# Reading the interface of a minibinder against a CHC2 zinc finger protein

The target is a Thiomonas zinc finger CHC2-type domain-containing protein, or possibly one domain of it: MMPTRSRVPPAKSRAALLSQKPLGRFDRSLLPDPAEFYSRELGTLKGCGAWRDAVCPFHNDTKPSLRVKLETGAWHCFVCGEGGGDVLAFHRRKTGQSFIDACKSLGCWVEG

The starting minibinder has 63 residues: QSRFFKEMYDKYYKKYKDVVDKETVREIVSRLMEQSAEIGSYSDAKDYISENFDIIVERYLNQ

In silico complex, binder last:
């Protein structure tokens, strides 16, 4: 027979809630390589060294104003001010996807 | 950081206080914050926590 009722959730229900896995997790090591990602998204990346230049897709411009860092995927446009810390942030800004859906699209979501 | 934890805790306790007790909200927020440690932006970490918390509660309500 089921145990007594109380104003606190039954231990079985609380334990079931607390034992549920999150839907998954972000794994940064599975992010696509920034050089490959940005070349695919933006075309030819100009410059040399750690940062490259490309035309920003977030405002109307034909001149390269977007800077991307190949080591980390960080990106920033010095004209419109858009920016982020990795390719995931870029993908989310460009597509409007939820965090989880963006991770799935990029292959960096590990199911629970 | 404690300010981030307090913000998330306050948000989800306010949202779910009629369904989930405050100790459970605290535990779920703590777990999700630990799992968000590799997320590079504050905005993305908040979205990770939000998306997971809502689904955890939804599964609980549909048991």
């Amino acid at each position: 027979m089921m145990p007594t009722r109380s104003r606190v959730p039954p231990a079985k229900s609380r334990a079931a809630l607390l034992s549920q896995k999150p839907l998954g997790r972000f794994d940064r090591s599975l992010l696509p390589d920034p050089a490959e990602f940005y070349s695919r998204e933006l075309g030819t990346l100009k410059g040399c060294g750690a940062w490259r230049d490309a035309v920003c897709p977030f405002h109307n411009d034909t001149k390269p104003s977007l800077r991307v860092k190949l080591e980390t995927g960080a990106w920033h446009c010095f004209v419109c001010g858009e920016g982020g810390g990795d390719v995931l942030a870029f993908h989310r800004r460009k597509t409007g996807q939820s965090f989880i859906d963006a991770c799935k699209s990029l292959g960096c979501w590990v199911e629970g | 950081q404690s300010r981030f934890f307090k913000e998330m805790y306050d948000k989800y306790y306010k949202k779910y206080k009629d369904v989930v007790d405050k100790e459970t909200v605290r535990e779920i927020v703590s777990r999700l914050m630990e799992q968000s440690a590799e997320i590079g932006s504050y905005s993305d970490a908040k979205d990770y926590i939000s998306e997971n918390f809502d689904i955890i509660v939804e599964r609980y309500l549909n048991q």

The target site offers hydrophobic side chains at Leu17, Leu18, Leu23, Phe26, Phe99, Ile100 and Trp109, with charged Asp27, Arg28, Asp86 and Arg92 alongside. The binder meets it with its second and third helices and the loop between them.

All structures and binding changes here are computed predictions, not measurements. Each mutant carries replacements in the binder and is compared with the baseline, the best design so far.

## Mutant 1

Loop residue Ile39 rests against target Phe26 and Phe99, and Tyr60 in helix 3 against target Leu17. True or false: methionine in place of Ile39, with aspartate in place of Tyr60, is predicted to outperform the baseline?

Result: False, it is predicted to underperform. The binder cannot be placed reliably on the target. Putting a charge beside a leucine is a plausible cause, though flexible methionine may also fit less well than branched isoleucine.

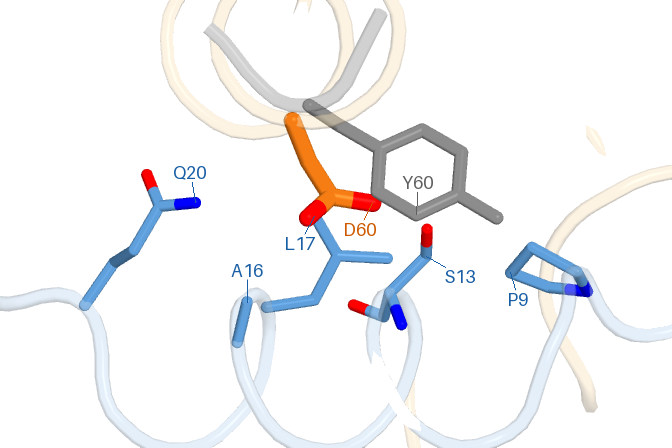
Aspartate in place of Tyr60 near target Ser13, Leu17 and Gln20, with the old side chain gray, the new one orange and target residues blue. These views use one predicted model apiece and draw its polar contacts as dashes; the text follows the consensus of the predictions, so the two can differ.

## Mutant 2

In helix 3, Asp47 forms a salt bridge with target Arg92, while Glu51 lies against target Phe99 and Ile100 and hydrogen-bonds to their backbone. How do glutamate in place of Asp47 and proline in place of Glu51 affect predicted affinity?

Result: There is no discernible predicted effect, and the baseline stays. Glu47 keeps the salt bridge and reaches target Phe99, bonding to its backbone, while Pro51 touches target Ile100. These contacts, and a new hydrogen bond from binder Asn52 to target Gly24, may offset the loss of Glu51.

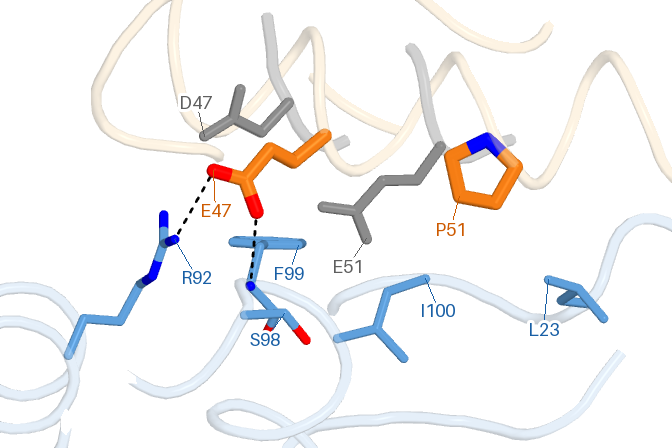
Glutamate in place of Asp47 and proline in place of Glu51, with target Arg92, Phe99 and Ile100.

## Mutant 3

Glu51 bonds to the target backbone at Phe99 and Ile100, and Arg59, further along helix 3, leans on target Leu23. What is the verdict on asparagine in place of Glu51 and proline in place of Arg59?

Result: Unfavorable, with much weaker predicted binding. No dependable bound arrangement emerges. Asparagine may be too short to reach the target backbone, and proline may distort the helix.

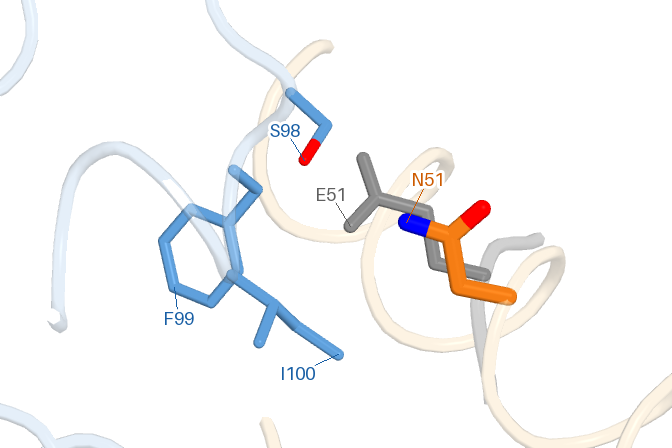
Asparagine in place of Glu51, with target Ser98, Phe99 and Ile100.

## Mutant 4

Asp47 pairs with target Arg92. Its neighbor Tyr48 contacts target Phe99 and Trp109 and hydrogen-bonds to the backbone of target Gly24. Would tryptophan in place of Asp47 and phenylalanine in place of Tyr48 give a better binder?

Result: No, a far worse predicted binder, whose position is uncertain. The replacements remove a charge and a hydroxyl while adding bulk at position 47, and any of these could contribute.

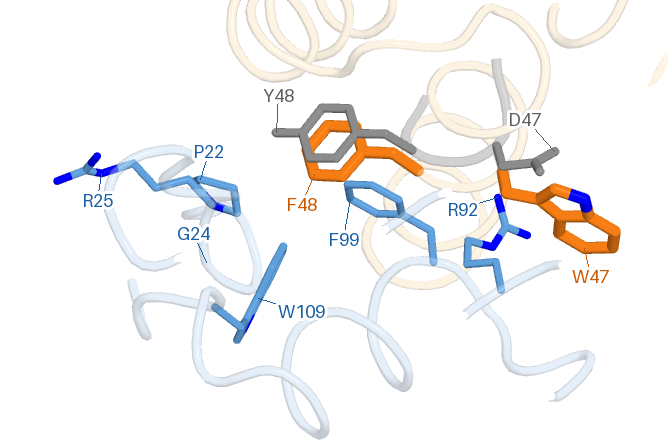
Tryptophan in place of Asp47 and phenylalanine in place of Tyr48, with target Gly24, Arg92, Phe99 and Trp109.

## Mutant 5

Gln35 in helix 2 grazes target Pro22, and Ala37 in the following loop has no lasting target contact. True or false: asparagine in place of Gln35, with aspartate in place of Ala37, is expected to outperform the baseline?

Result: True, it is predicted to bind better and becomes the baseline. Asn35 only brushes target Arg25, and Asp37 finds no steady partner, so the contacts do not explain the gain. Both residues suit turns and might settle the loop.

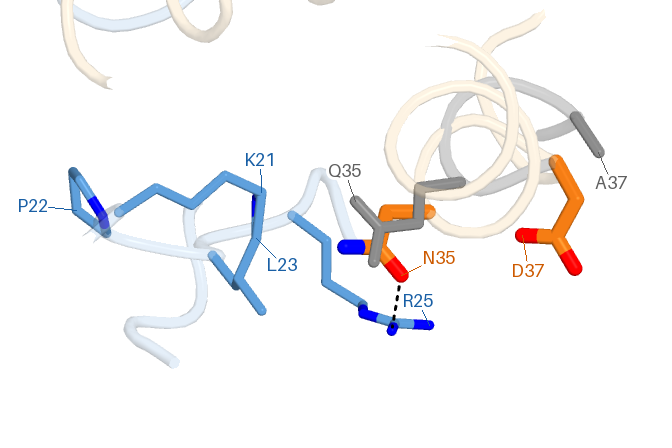
Asparagine in place of Gln35 and aspartate in place of Ala37, with target Pro22 and Arg25.

## Mutant 6

Loop residue Asp21 lightly touches target Arg14. Asp44 in helix 3 bridges to target Arg92 and contacts target Phe99, close to the like charge of target Asp86. How does glutamate in place of both Asp21 and Asp44 affect affinity?

Result: Predicted affinity decreases. Glu21 has no steady contact, and Glu44 loses the salt bridge while remaining by target Phe99 and Asp86, possibly leaving repulsion less well balanced. Binder Ile28 and Ile56 also part from target Leu17.

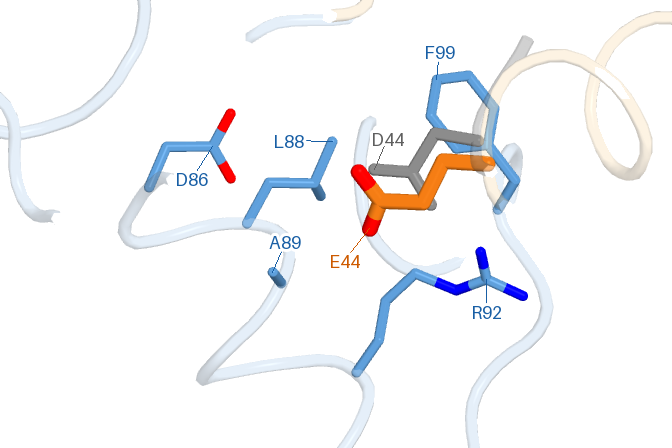
Glutamate in place of Asp44, with target Asp86, Arg92 and Phe99.

## Mutant 7

Loop residue Asp18 makes no regular target contact, whereas Tyr60 lies against target Pro9 and Leu17. What is the verdict on proline in place of Asp18 and tryptophan in place of Tyr60?

Result: Indifferent, with no real change in predicted binding, so neither is kept. Pro18 stays uninvolved. Trp60 contacts target Lys12 and Leu17 and bonds to the backbone of target Ser13, but binder Ile56 leaves that leucine, so gains and losses may cancel.

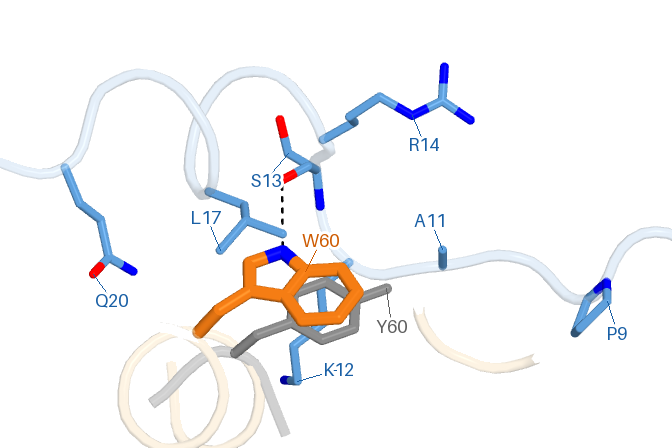
Tryptophan in place of Tyr60, with target Pro9, Lys12, Ser13 and Leu17.

## Mutant 8

Asn52 in helix 3 skims target Pro22, Ile100 and Trp109, and terminal Gln63 just reaches target Gln20. Would arginine in place of Asn52 and threonine in place of Gln63 make a better binder?

Result: No, the prediction is a worse binder, with no trustworthy placement. A long, charged arginine may fit poorly in these hydrophobic surroundings, though its effect cannot be separated from threonine's.

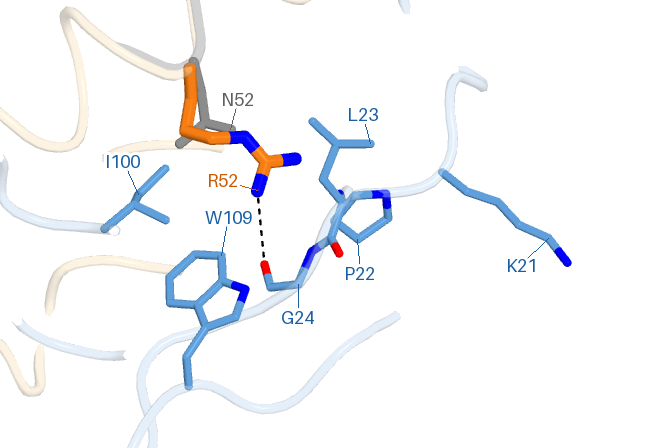
Arginine in place of Asn52, with target Pro22, Leu23, Ile100 and Trp109.

## Mutant 9

Asp21 grazes target Arg14, and Ala45 in helix 3 has no consistent target contact. True or false: glutamate in place of Asp21, with leucine in place of Ala45, is predicted to outperform the baseline?

Result: True, by a large predicted margin, and both carry forward. Glu21 brushes target Pro10 and Ala11, while Leu45 has no steady target partner. Binder Val20, Glu38 and Ile56 gain contacts with target Leu17, Arg28 and Gln20, respectively, although binder Tyr48 loses its bond to target Gly24. Leucine may improve the binder's internal packing, but it is never tested alone.

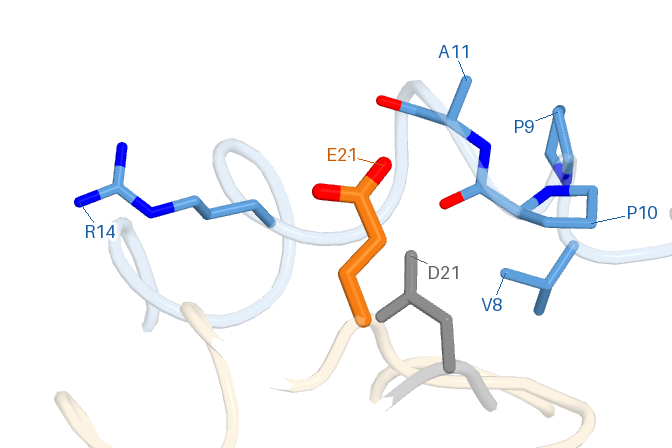
Glutamate in place of Asp21, with target Pro10, Ala11 and Arg14.

## Mutant 10

Loop residue Val20 touches target Leu17. Glu38, in the next loop, lies against target Phe26 and Arg28, hydrogen-bonds to the latter and sits near negatively charged target Asp27. How do isoleucine in place of Val20 and glycine in place of Glu38 affect affinity?

Result: Computed affinity increases, making this the baseline. Ile20 retains the leucine contact, and Gly38 keeps a hydrogen bond from its own backbone to target Arg28. Relief of charge repulsion, fuller hydrophobic packing or both could account for the gain.

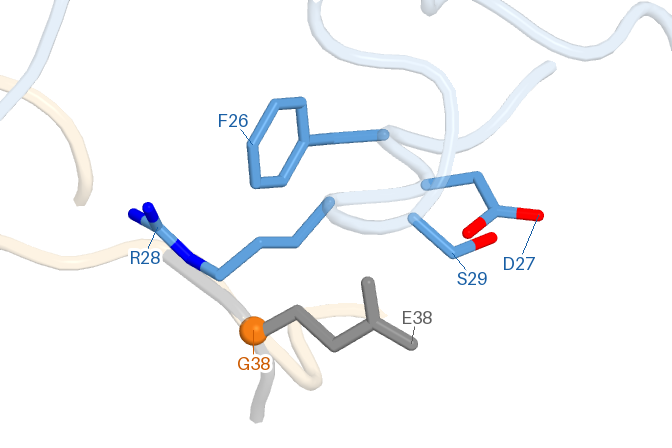
Glycine in place of Glu38, with target Phe26, Asp27 and Arg28.

## Mutant 11

Loop residue Val19 scarcely meets target Val8, while Asp44 engages target Arg92 and Phe99. What is the verdict on isoleucine in place of Val19 and glutamate in place of Asp44?

Result: Unfavorable, with far weaker modelled binding. The complex is too uncertain to read contacts from. The salt bridge may fail as in mutant 6, and isoleucine may also disturb its loop.

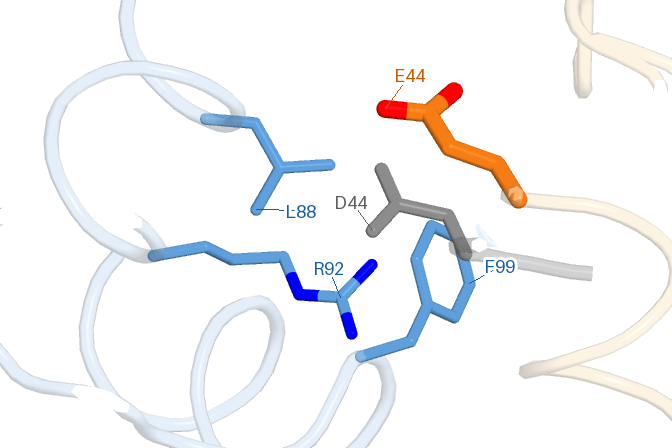
Glutamate in place of Asp44, with target Leu88, Arg92 and Phe99.

## Mutant 12

Neither Glu34 in helix 2 nor Ser43 in helix 3 consistently touches the target. Would lysine in place of Glu34 and glycine in place of Ser43 yield a better binder?

Result: No, it is predicted to be worse. Neither new residue engages the target, and binder Arg59 loses a contact with target Gln20. The cause is probably indirect, perhaps glycine loosening the helix or the charge reversal upsetting the binder's electrostatics.

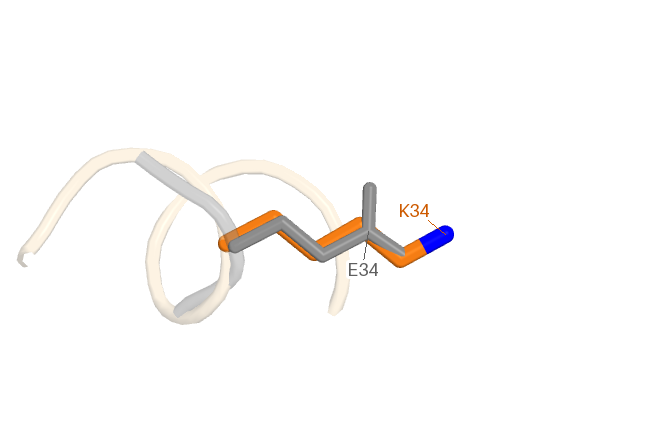
Lysine in place of Glu34, with no target residue near enough to draw.

## Mutant 13

Asp44 pairs with target Arg92, and Asn52 now rests on target Leu23. True or false: glutamate in place of Asp44, with threonine in place of Asn52, is expected to outperform the baseline?

Result: False, the two are predicted to tie, and the baseline stays. Glu44 again lacks the salt bridge, while Thr52 keeps the leucine contact. Binder Asn35 settles against target Arg25 and binder Tyr48 regains its bond to target Gly24, which may compensate.

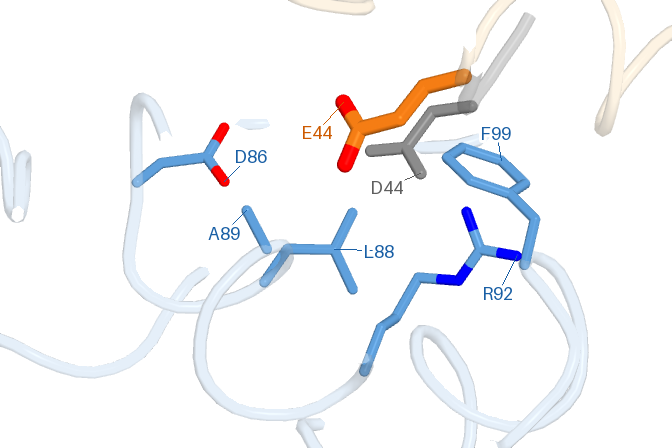
Glutamate in place of Asp44, with target Asp86, Arg92 and Phe99.

## Mutant 14

Glu27 in helix 2 lies against target Leu18, and Ile39 against target Phe26 and Phe99. How do leucine in place of Glu27 and methionine in place of Ile39 affect affinity?

Result: Predicted affinity decreases sharply, and no reliable complex emerges. Methionine also appears in mutant 1, suggesting that the two aromatic rings prefer isoleucine, though a second replacement clouds both comparisons.

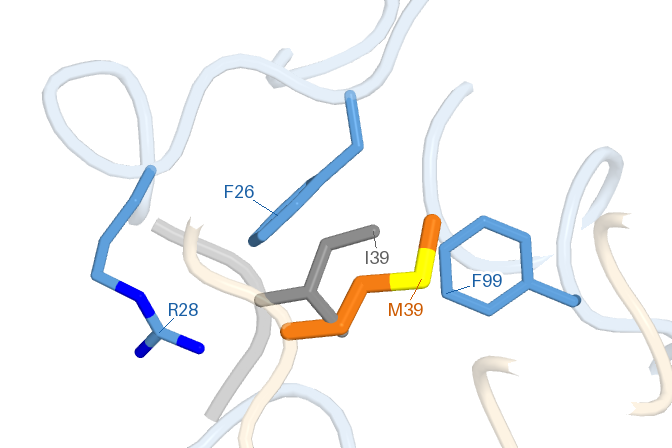
Methionine in place of Ile39, with target Phe26, Arg28 and Phe99.

## Mutant 15

Asn35 lightly touches target Leu23, Gly24 and Arg25, while Tyr60 sits on target Ser13 and Leu17. What is the verdict on glycine in place of Asn35 and tryptophan in place of Tyr60?

Result: Unfavorable, with much weaker predicted binding. Gly35 grazes target Arg25, and binder Arg59 leaves target Gln20. Yet Trp60 contacts target Val8, Lys12, Ala16 and Leu17 and adds hydrogen bonds, so the contacts explain little. Because tryptophan is tolerated in mutant 7, on an earlier baseline, glycine destabilizing helix 2 is a reasonable suspicion.

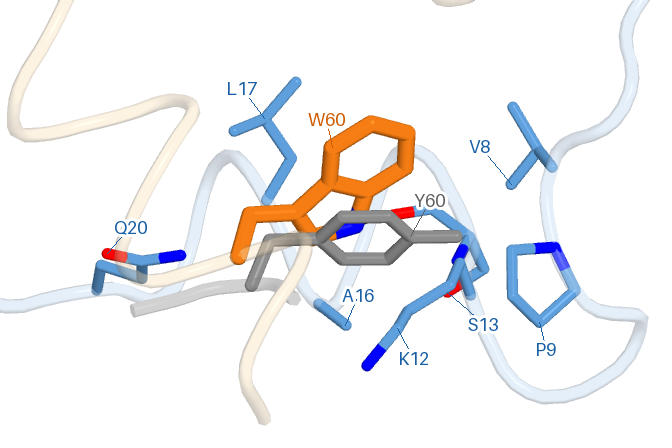
Tryptophan in place of Tyr60, with target Val8, Lys12, Ser13, Ala16 and Leu17.

## Mutant 16

Glu21 skims target Pro10 and Arg14, and the Gly38 backbone bonds to target Arg28. Would tryptophan in place of Glu21 and tyrosine in place of Gly38 give a better binder?

Result: No, a far worse predicted binder, with no clear position on the target. Large rings may crowd either loop, and losing glycine may restrict a useful backbone shape.

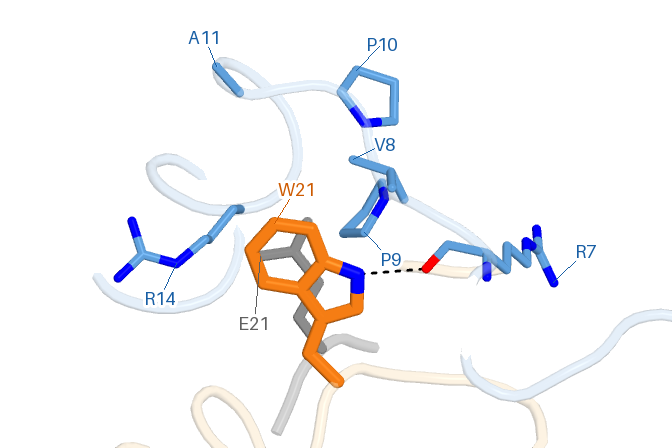
Tryptophan in place of Glu21, with target Pro10, Ala11 and Arg14.

## The overall best design

Mutant 10, predicted to bind far better than the start, has this sequence: QSRFFKEMYDKYYKKYKDVIEKETVREIVSRLMENSDGIGSYSDLKDYISENFDIIVERYLNQ

It carries Ile20, Glu21, Asn35, Asp37, Gly38 and Leu45, and its interface is confidently modelled.

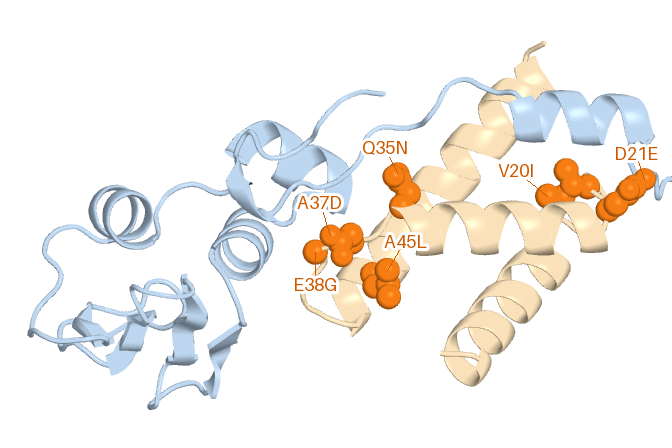
The final complex, with the target pale blue, the binder pale orange and side chains that differ from the start as orange spheres.

## What this target wants

The predictions favor hydrophobic cover: binder Ile20 and an aromatic residue at 60 against target Leu17, branched Ile39 against target Phe26 and Phe99, and Tyr48 against target Phe99 and Trp109. Binder Asn52 and Ile56 cover target Leu23.

Around these, they favor binder acids at 44 and 47 facing target Arg92, preferably aspartate at 44. Binder Thr24 hydrogen-bonds to target Arg14, while the long polar side chains of binder Arg31 and Glu51 reach the target backbone. Glycine at 38 keeps a backbone bond without bringing charge near target Asp27, and leucine at 45 may help indirectly.

Since replacements come in pairs, individual blame is tentative. Still, the predictions argue against aspartate at 60, methionine at 39, arginine at 52, bulky rings at 21, 38 or 47, glycine at helical positions 35 and 43, and proline at 59.